The starting design was a 92-residue minibinder whose β-strands lay against a DUF1320 domain-containing protein from Alistipes. All structures and outcomes described here were predicted, and none rests on a binding measurement.

Target sequence: MTDLLITAAEVLETAFPSNEYVPEGMIVPARIETAQLGFLRPVFGKLYDKLGEEPYAAFCRTYIKPALAYYVRYLMVDEQCAAIGAAGVRQNKSAYTEAVPDSRLHRLRRQARNDADTLLDKAIDYVENNPAMFPEYDPKENIRRRVLIKGGFIL

Starting binder sequence: HDPNIKPFPFLFEVEADGEKIFKFLVVIEVEKQPGAEYTVEIEVYPYANPEGKPTVEIDIYIYADGEEVSLVIITIEIGDDNEVEIDIEQVN

Predicted starting complex, target first:
Amino acid sequence: MTDLLITAAEVLETAFPSNEYVPEGMIVPARIETAQLGFLRPVFGKLYDKLGEEPYAAFCRTYIKPALAYYVRYLMVDEQCAAIGAAGVRQNKSAYTEAVPDSRLHRLRRQARNDADTLLDKAIDYVENNPAMFPEYDPKENIRRRVLIKGGFIL
Amino acid sequence: HDPNIKPFPFLFEVEADGEKIFKFLVVIEVEKQPGAEYTVEIEVYPYANPEGKPTVEIDIYIYADGEEVSLVIITIEIGDDNEVEIDIEQVN
């Protein structure tokens, strides 16, 4: 297990507002680790290895934890979408299945990812505007700058 | 050429570290709804897969009169020698 930068309680407080309660046990450590390794490490590189250390505590609290919480939310919603698609005719028995149609689940997935990406963009902007505070960060190693997709809908 | 089918073609280029490494065409077909206004929205999401490989997800949404009629998720994994693996999933 990598060192986790957020607790399950913090994820719930940040990305799951109080209008519906998700049990803390559903936020398993492996999901948090997946979010860190999939979305934070490819962006921050060597800086990622230092995020748990004292000099970055305020940065993590203000910028990393909000983004990370929303990536965890994204992974949970994404898992529900994948389960529906893989099952074909079988219905997902999660707490949200009866109240949320498939198209709205897709919308929630998209919204969660875009919210997470927006918060991560804020963190990246802060790091790039304060390079003396973040000497381990290299923008040339940031996956968002290394891999690009061009093109789209054609006629 | 099926008159009950409306095709939506997409041409994408994958670039890694400043070099164009792959180009591909995907055609998404939906049932034609006479008189409908269609909207296409594309989201592009870079990340690392569980093995640490650079990965990009392309989500293509097609709406007819504001209702989602198609969601296609394309996952592109980029290997060490710029080897590209593509997975296409029709979700809707």

The binder's first strand and the following loop ran alongside target residues R146 to I154, pairing through backbone hydrogen bonds. Nonpolar binder side chains gathered around the target's V147, I149, F153 and I154. The binder's third and fourth strands also met a helical surface rich in arginines, including target R109, R110 and R113. Each step mutated the best design so far, called the reference, and was judged against it.

## Step 1: Position 48

Mutating A to G at position 48, in the binder's third strand, diminished predicted binding, and the starting design remained the reference. Alanine had rested against target P42 and formed a backbone hydrogen bond with target G38. Glycine kept only the bond, while binder Y45 and P46 lost hydrogen bonds to target N114 and R113. Losing the methyl group and freeing the backbone may have loosened this stretch.

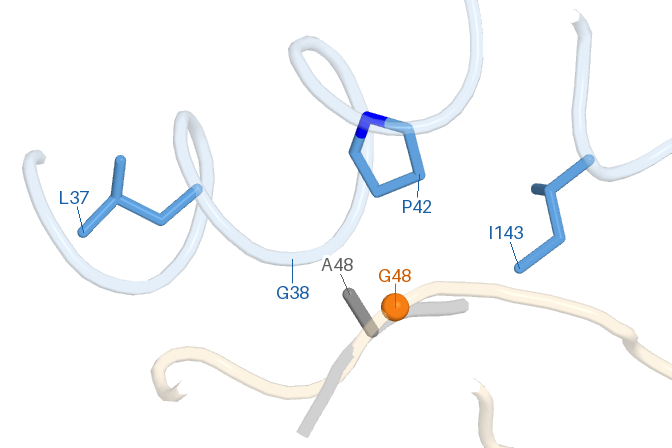
A to G at binder position 48, with the old residue in gray, the new in orange, and target L37, G38, P42 and I143 in blue. Only one of the repeated predictions is pictured each time, with dashes for its possible hydrogen bonds; some don't hold up in repeat predictions, and the text doesn't count them.

## Step 2: Position 40

With V to R at position 40, the design came out far behind in the prediction and was discarded. This third-strand valine had made a nonpolar contact with target F153. The mutant could not be placed with confidence, so its contacts were uncertain, although a long, charged side chain would plausibly fit poorly beside the target's hydrophobic tail.

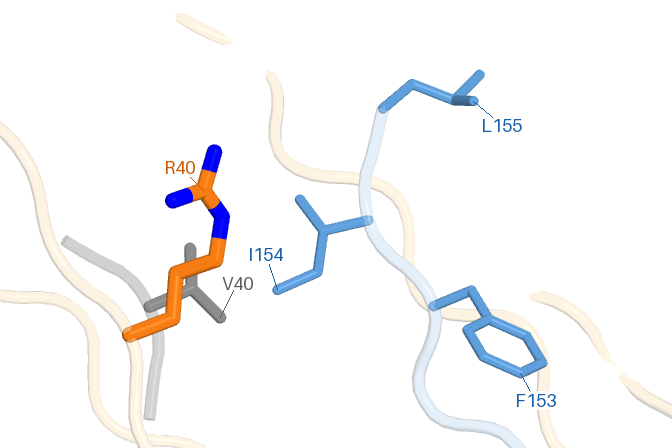
V to R at binder position 40, with target F153, I154 and L155.

## Step 3: Position 43

The mutation E to D at position 43 was superior by the score and gave a new reference. Glutamate, in the third strand, had both lain against target R110 and formed a salt bridge with it. Aspartate, one methylene shorter, kept just the bridge, and binder P46 lost its hydrogen bond to target R113. The contacts alone did not explain the gain; perhaps the shorter acid gave up less freedom in pairing with the arginine.

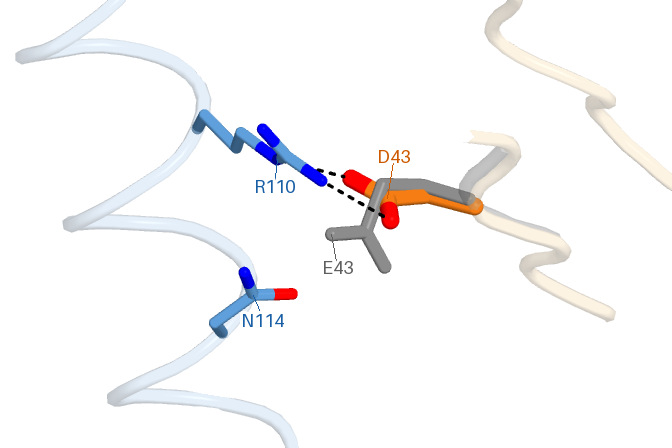
E to D at binder position 43, with target R110 and N114.

## Step 4: Position 16

Changing A to G at position 16 left the design inferior by the score, so alanine stayed. Both residues only grazed target R146, offering no direct explanation. Glycine tends to destabilize strands, however, and may have unsettled the flanking binder residues E15 and D17, which both bonded to the target's backbone.

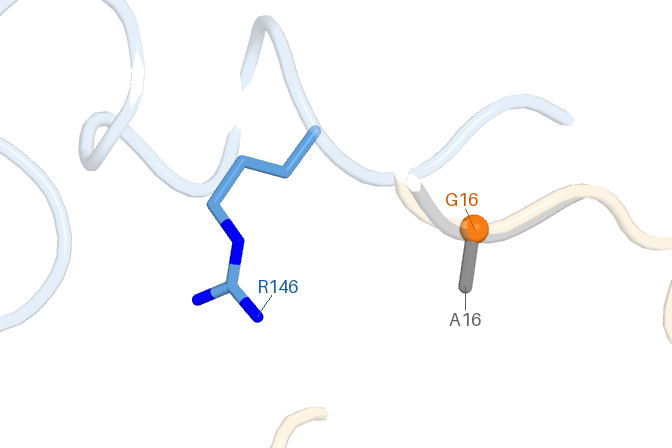
A to G at binder position 16, with target R146.

## Step 5: Position 12

The mutation F to M at position 12 was predicted to diminish binding and was not kept. From the first strand, the phenyl ring had covered target I149, G151 and G152, whereas methionine merely brushed target K150 and G152. Binder V40 also lost contact with target F153. A flat, rigid ring probably suited the exposed backbone of the two glycines better than a flexible chain did.

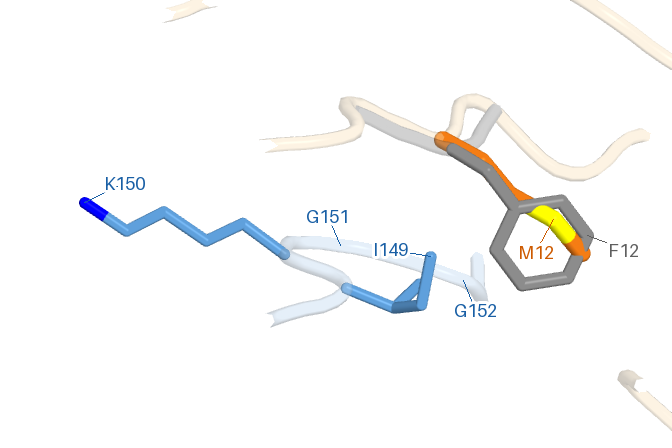
F to M at binder position 12, with target I149, K150, G151 and G152.

## Step 6: Position 92

A change from N to T at position 92 came out about level in the prediction, leaving the reference in place. At the binder's C-terminus, either small polar residue made only glancing contact with target H106. A new contact between binder P46 and target I143 brought no evident advantage.

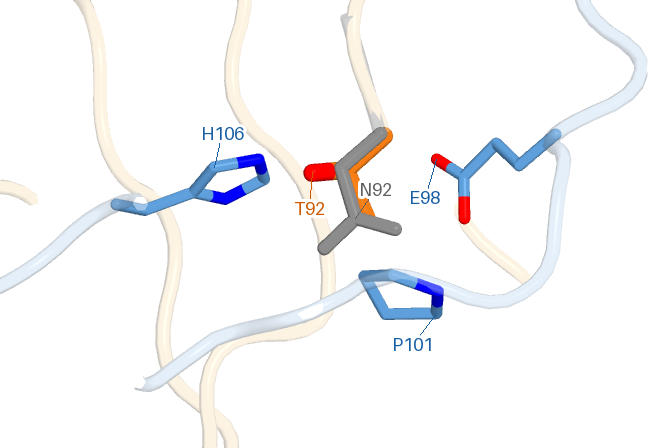
N to T at binder position 92, with target E98, P101 and H106.

## Step 7: Position 12

The design carrying F to K at position 12 was inferior by the score and was set aside. Lysine found no stable partner to replace the ring's contacts with target I149, G151 and G152, and the binder shifted. New contacts formed elsewhere, but binder F8 left target F153, and binder P9 lost its backbone bond to target I154. As with methionine, the ring's absence seemed to disturb packing beyond its own site.

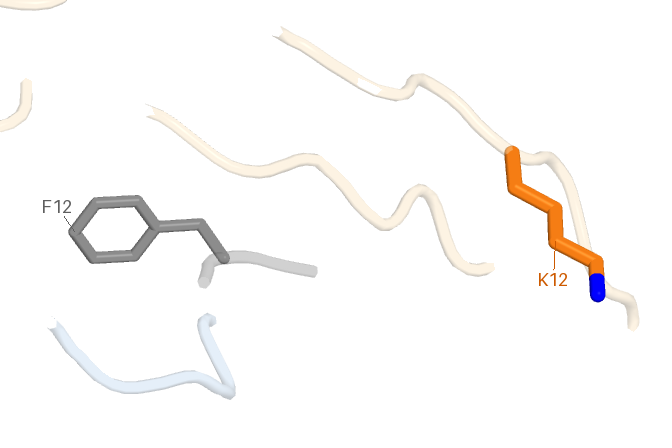
F to K at binder position 12, with the old binder laid onto the new pose and no target residue near enough to draw.

## Step 8: Position 45

Mutating Y to H at position 45 made little difference to the score, and the reference kept tyrosine. Both rings leaned on target R113 from the third strand, but tyrosine hydrogen-bonded to target N114 and histidine to target D117. One polar partner had apparently been traded for another of similar value.

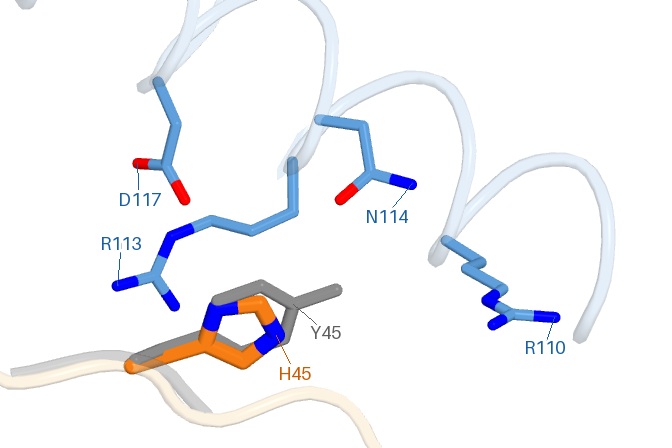
Y to H at binder position 45, with target R110, R113, N114 and D117.

## Step 9: Positions 9 and 12

Together, P to V at position 9 and F to Y at position 12 came out behind in the prediction, and neither was retained. Valine, which has the backbone NH that proline lacks, kept the interactions with target I154 and added packing and a backbone bond with target L155. Tyrosine touched the same residues as phenylalanine, yet binder I42 and I58 lost contact with target G152 and I149, respectively. The added hydroxyl may have disturbed these neighbors, though the two mutations were not tested separately.

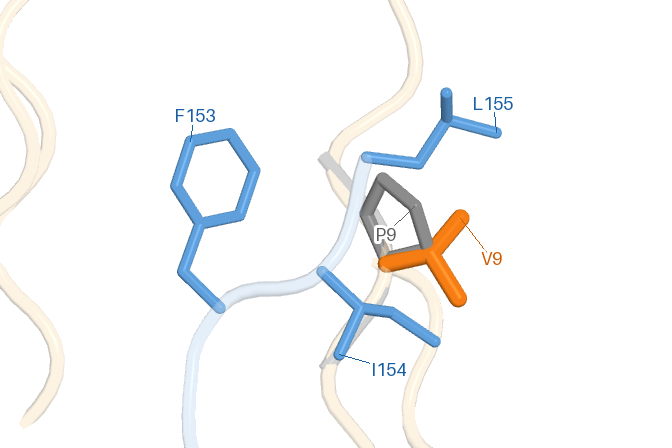
P to V at binder position 9, with target F153, I154 and L155.

## Step 10: Positions 9 and 44

Pairing P to E at position 9 with V to I at position 44 diminished predicted binding, so the reference stood. Glutamate preserved the interactions with target I154 and also reached target L155, while isoleucine, like valine, lay against target I149. These contacts did not account for the decline. A charge beside nonpolar residues or extra bulk in the third strand could each have contributed.

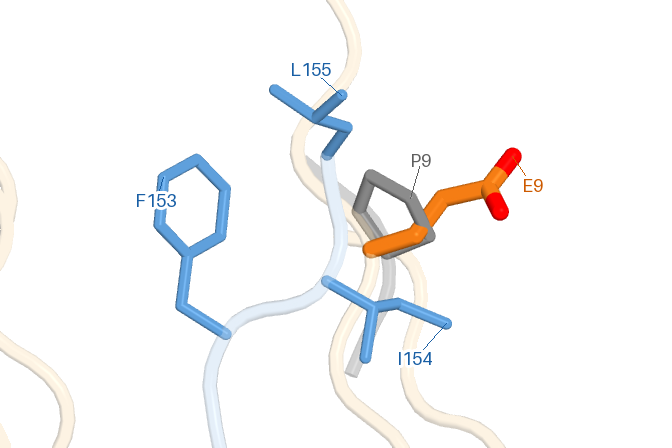
P to E at binder position 9, with target F153, I154 and L155.

## Step 11: Position 10

By the score, F to S at position 10 was inferior, and it was rejected. The first-strand phenylalanine had pressed against target G152 and F153, which the small, polar serine scarcely reached. Binder F12 and I42 also lost contact with target G152, suggesting that the ring had supported a larger nonpolar cluster.

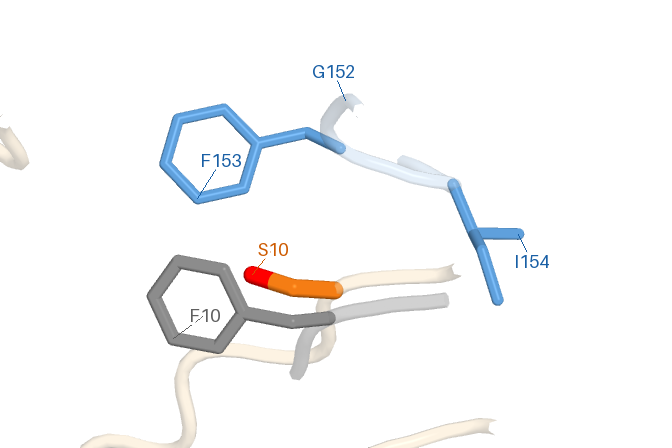
F to S at binder position 10, with target G152, F153 and I154.

## Step 12: Position 20

The mutation K to L at position 20 was predicted to boost binding and joined D43 in the reference. Neither residue at this second-strand site made lasting contact with the target, so the interface did not explain the result. Leucine may have acted indirectly, by steadying the binder's own fold.

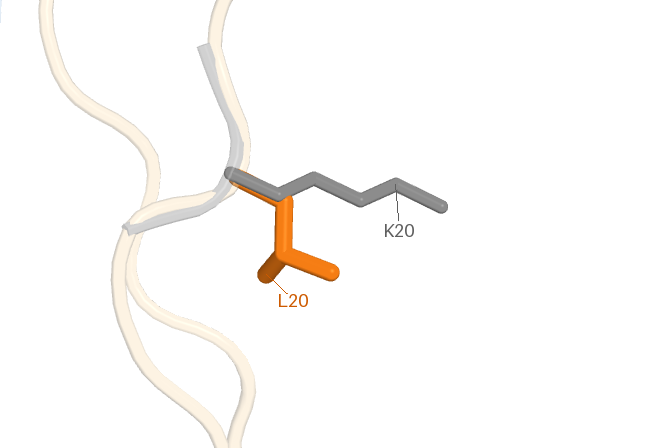
K to L at binder position 20, with no target residue near enough to draw.

## Step 13: Positions 12 and 45

Combining F to Y at position 12 with Y to R at position 45 gave a design far inferior by the score, and both mutations were dropped. Arginine kept the contacts with target R113 and N114 but brought positive charge close to target R110 and R113. As in step 9, tyrosine at position 12 was accompanied by binder I42 and I58 parting from target G152 and I149. Binder E68 also lost its hydrogen bond to target H106. Repulsion may have compounded disturbed packing, but their shares could not be separated.

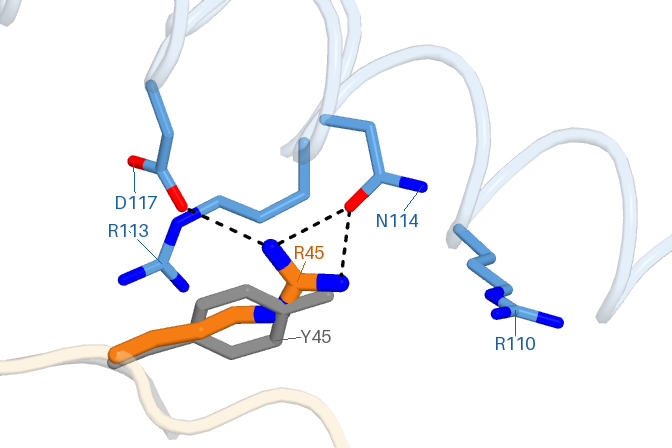
Y to R at binder position 45, with target R110, R113, N114 and D117.

## Step 14: Positions 25 and 61

With L to F at position 25 and Y to F at position 61, predicted binding was essentially unchanged, and the reference was retained. In the second strand, binder F25 settled against target I154, which leucine had only skimmed. In the fourth, binder F61 lay against target R110 as tyrosine had, while binder P54 lost contact with target I143. The effects may have been small or may have cancelled.

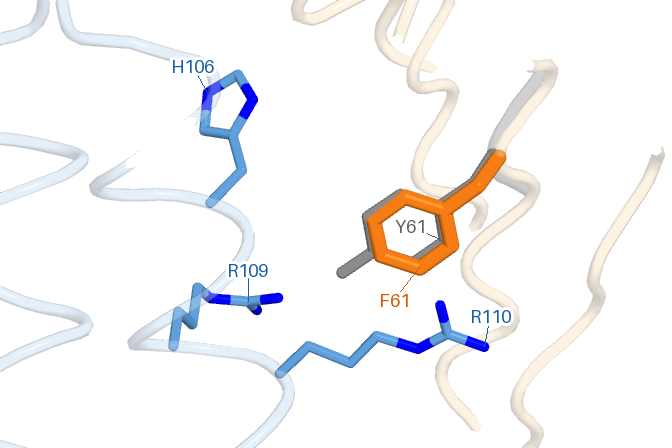
Y to F at binder position 61, with target H106, R109 and R110.

## Step 15: Positions 45 and 54

The combination of Y to H at position 45 and P to E at position 54 came out ahead in the prediction and became the reference. Histidine again stayed against target R113 and exchanged target N114 for D117. Glutamate, in the fourth strand, kept proline's contact with target I143 and added a salt bridge to target R146; binder P46 also gained contact with I143. Since histidine alone had been neutral in step 8, the new bridge was the likelier cause, although E54 was never tested by itself.

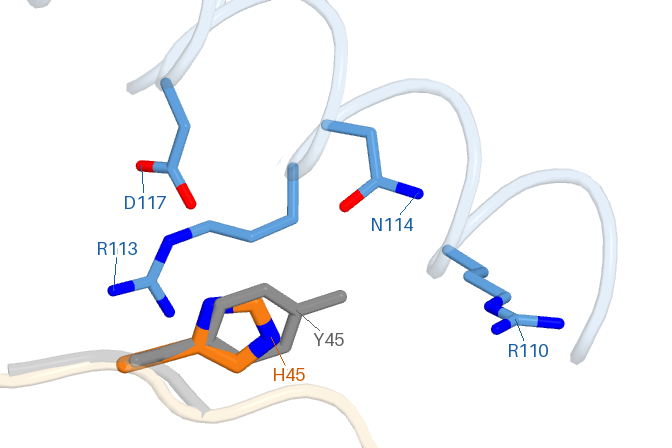
Y to H at binder position 45, shown with target R110, R113, N114 and D117.

## The resulting design and the target's preferences

The design from step 15 was the best overall, carrying L20, D43, H45 and E54. It was far superior to the start by the score, and its interface was predicted with confidence.

Final binder sequence: HDPNIKPFPFLFEVEADGELIFKFLVVIEVEKQPGAEYTVEIDVHPYANPEGKETVEIDIYIYADGEEVSLVIITIEIGDDNEVEIDIEQVN

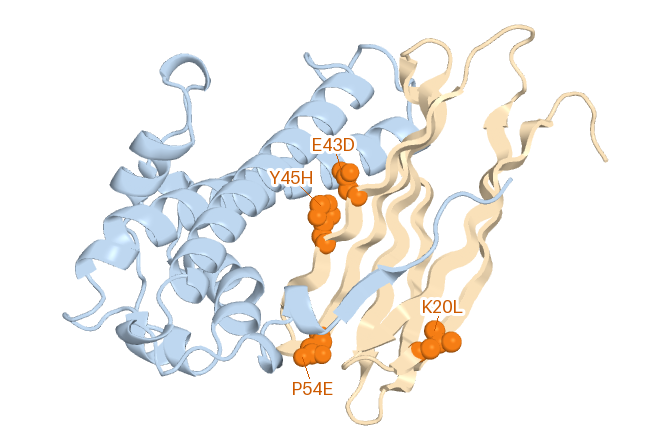
The whole final complex, with the target in pale blue, the binder in pale orange, and side chains differing from the start as orange spheres.

The predictions favored a binder strand paired with the target's C-terminal segment and backed by nonpolar side chains. Phenylalanine was preferred at binder positions 10 and 12, over the target's I149 to F153 stretch, with binder V40, I42, V44 and I58 completing the cluster. Facing the target's arginines, the favored design placed acids, notably aspartate at position 43 for R110 and probably glutamate at position 54 for R146. Either tyrosine or histidine served at binder position 45, and leucine was preferred to lysine at position 20, outside the interface.

The predictions argued against removing the rings at binder positions 10 and 12, putting positive charge at 12 or 40, and replacing alanine with glycine at 16 or 48. On the weaker evidence of paired mutations, they also disfavored tyrosine at position 12 and arginine at position 45, where the target was already positively charged.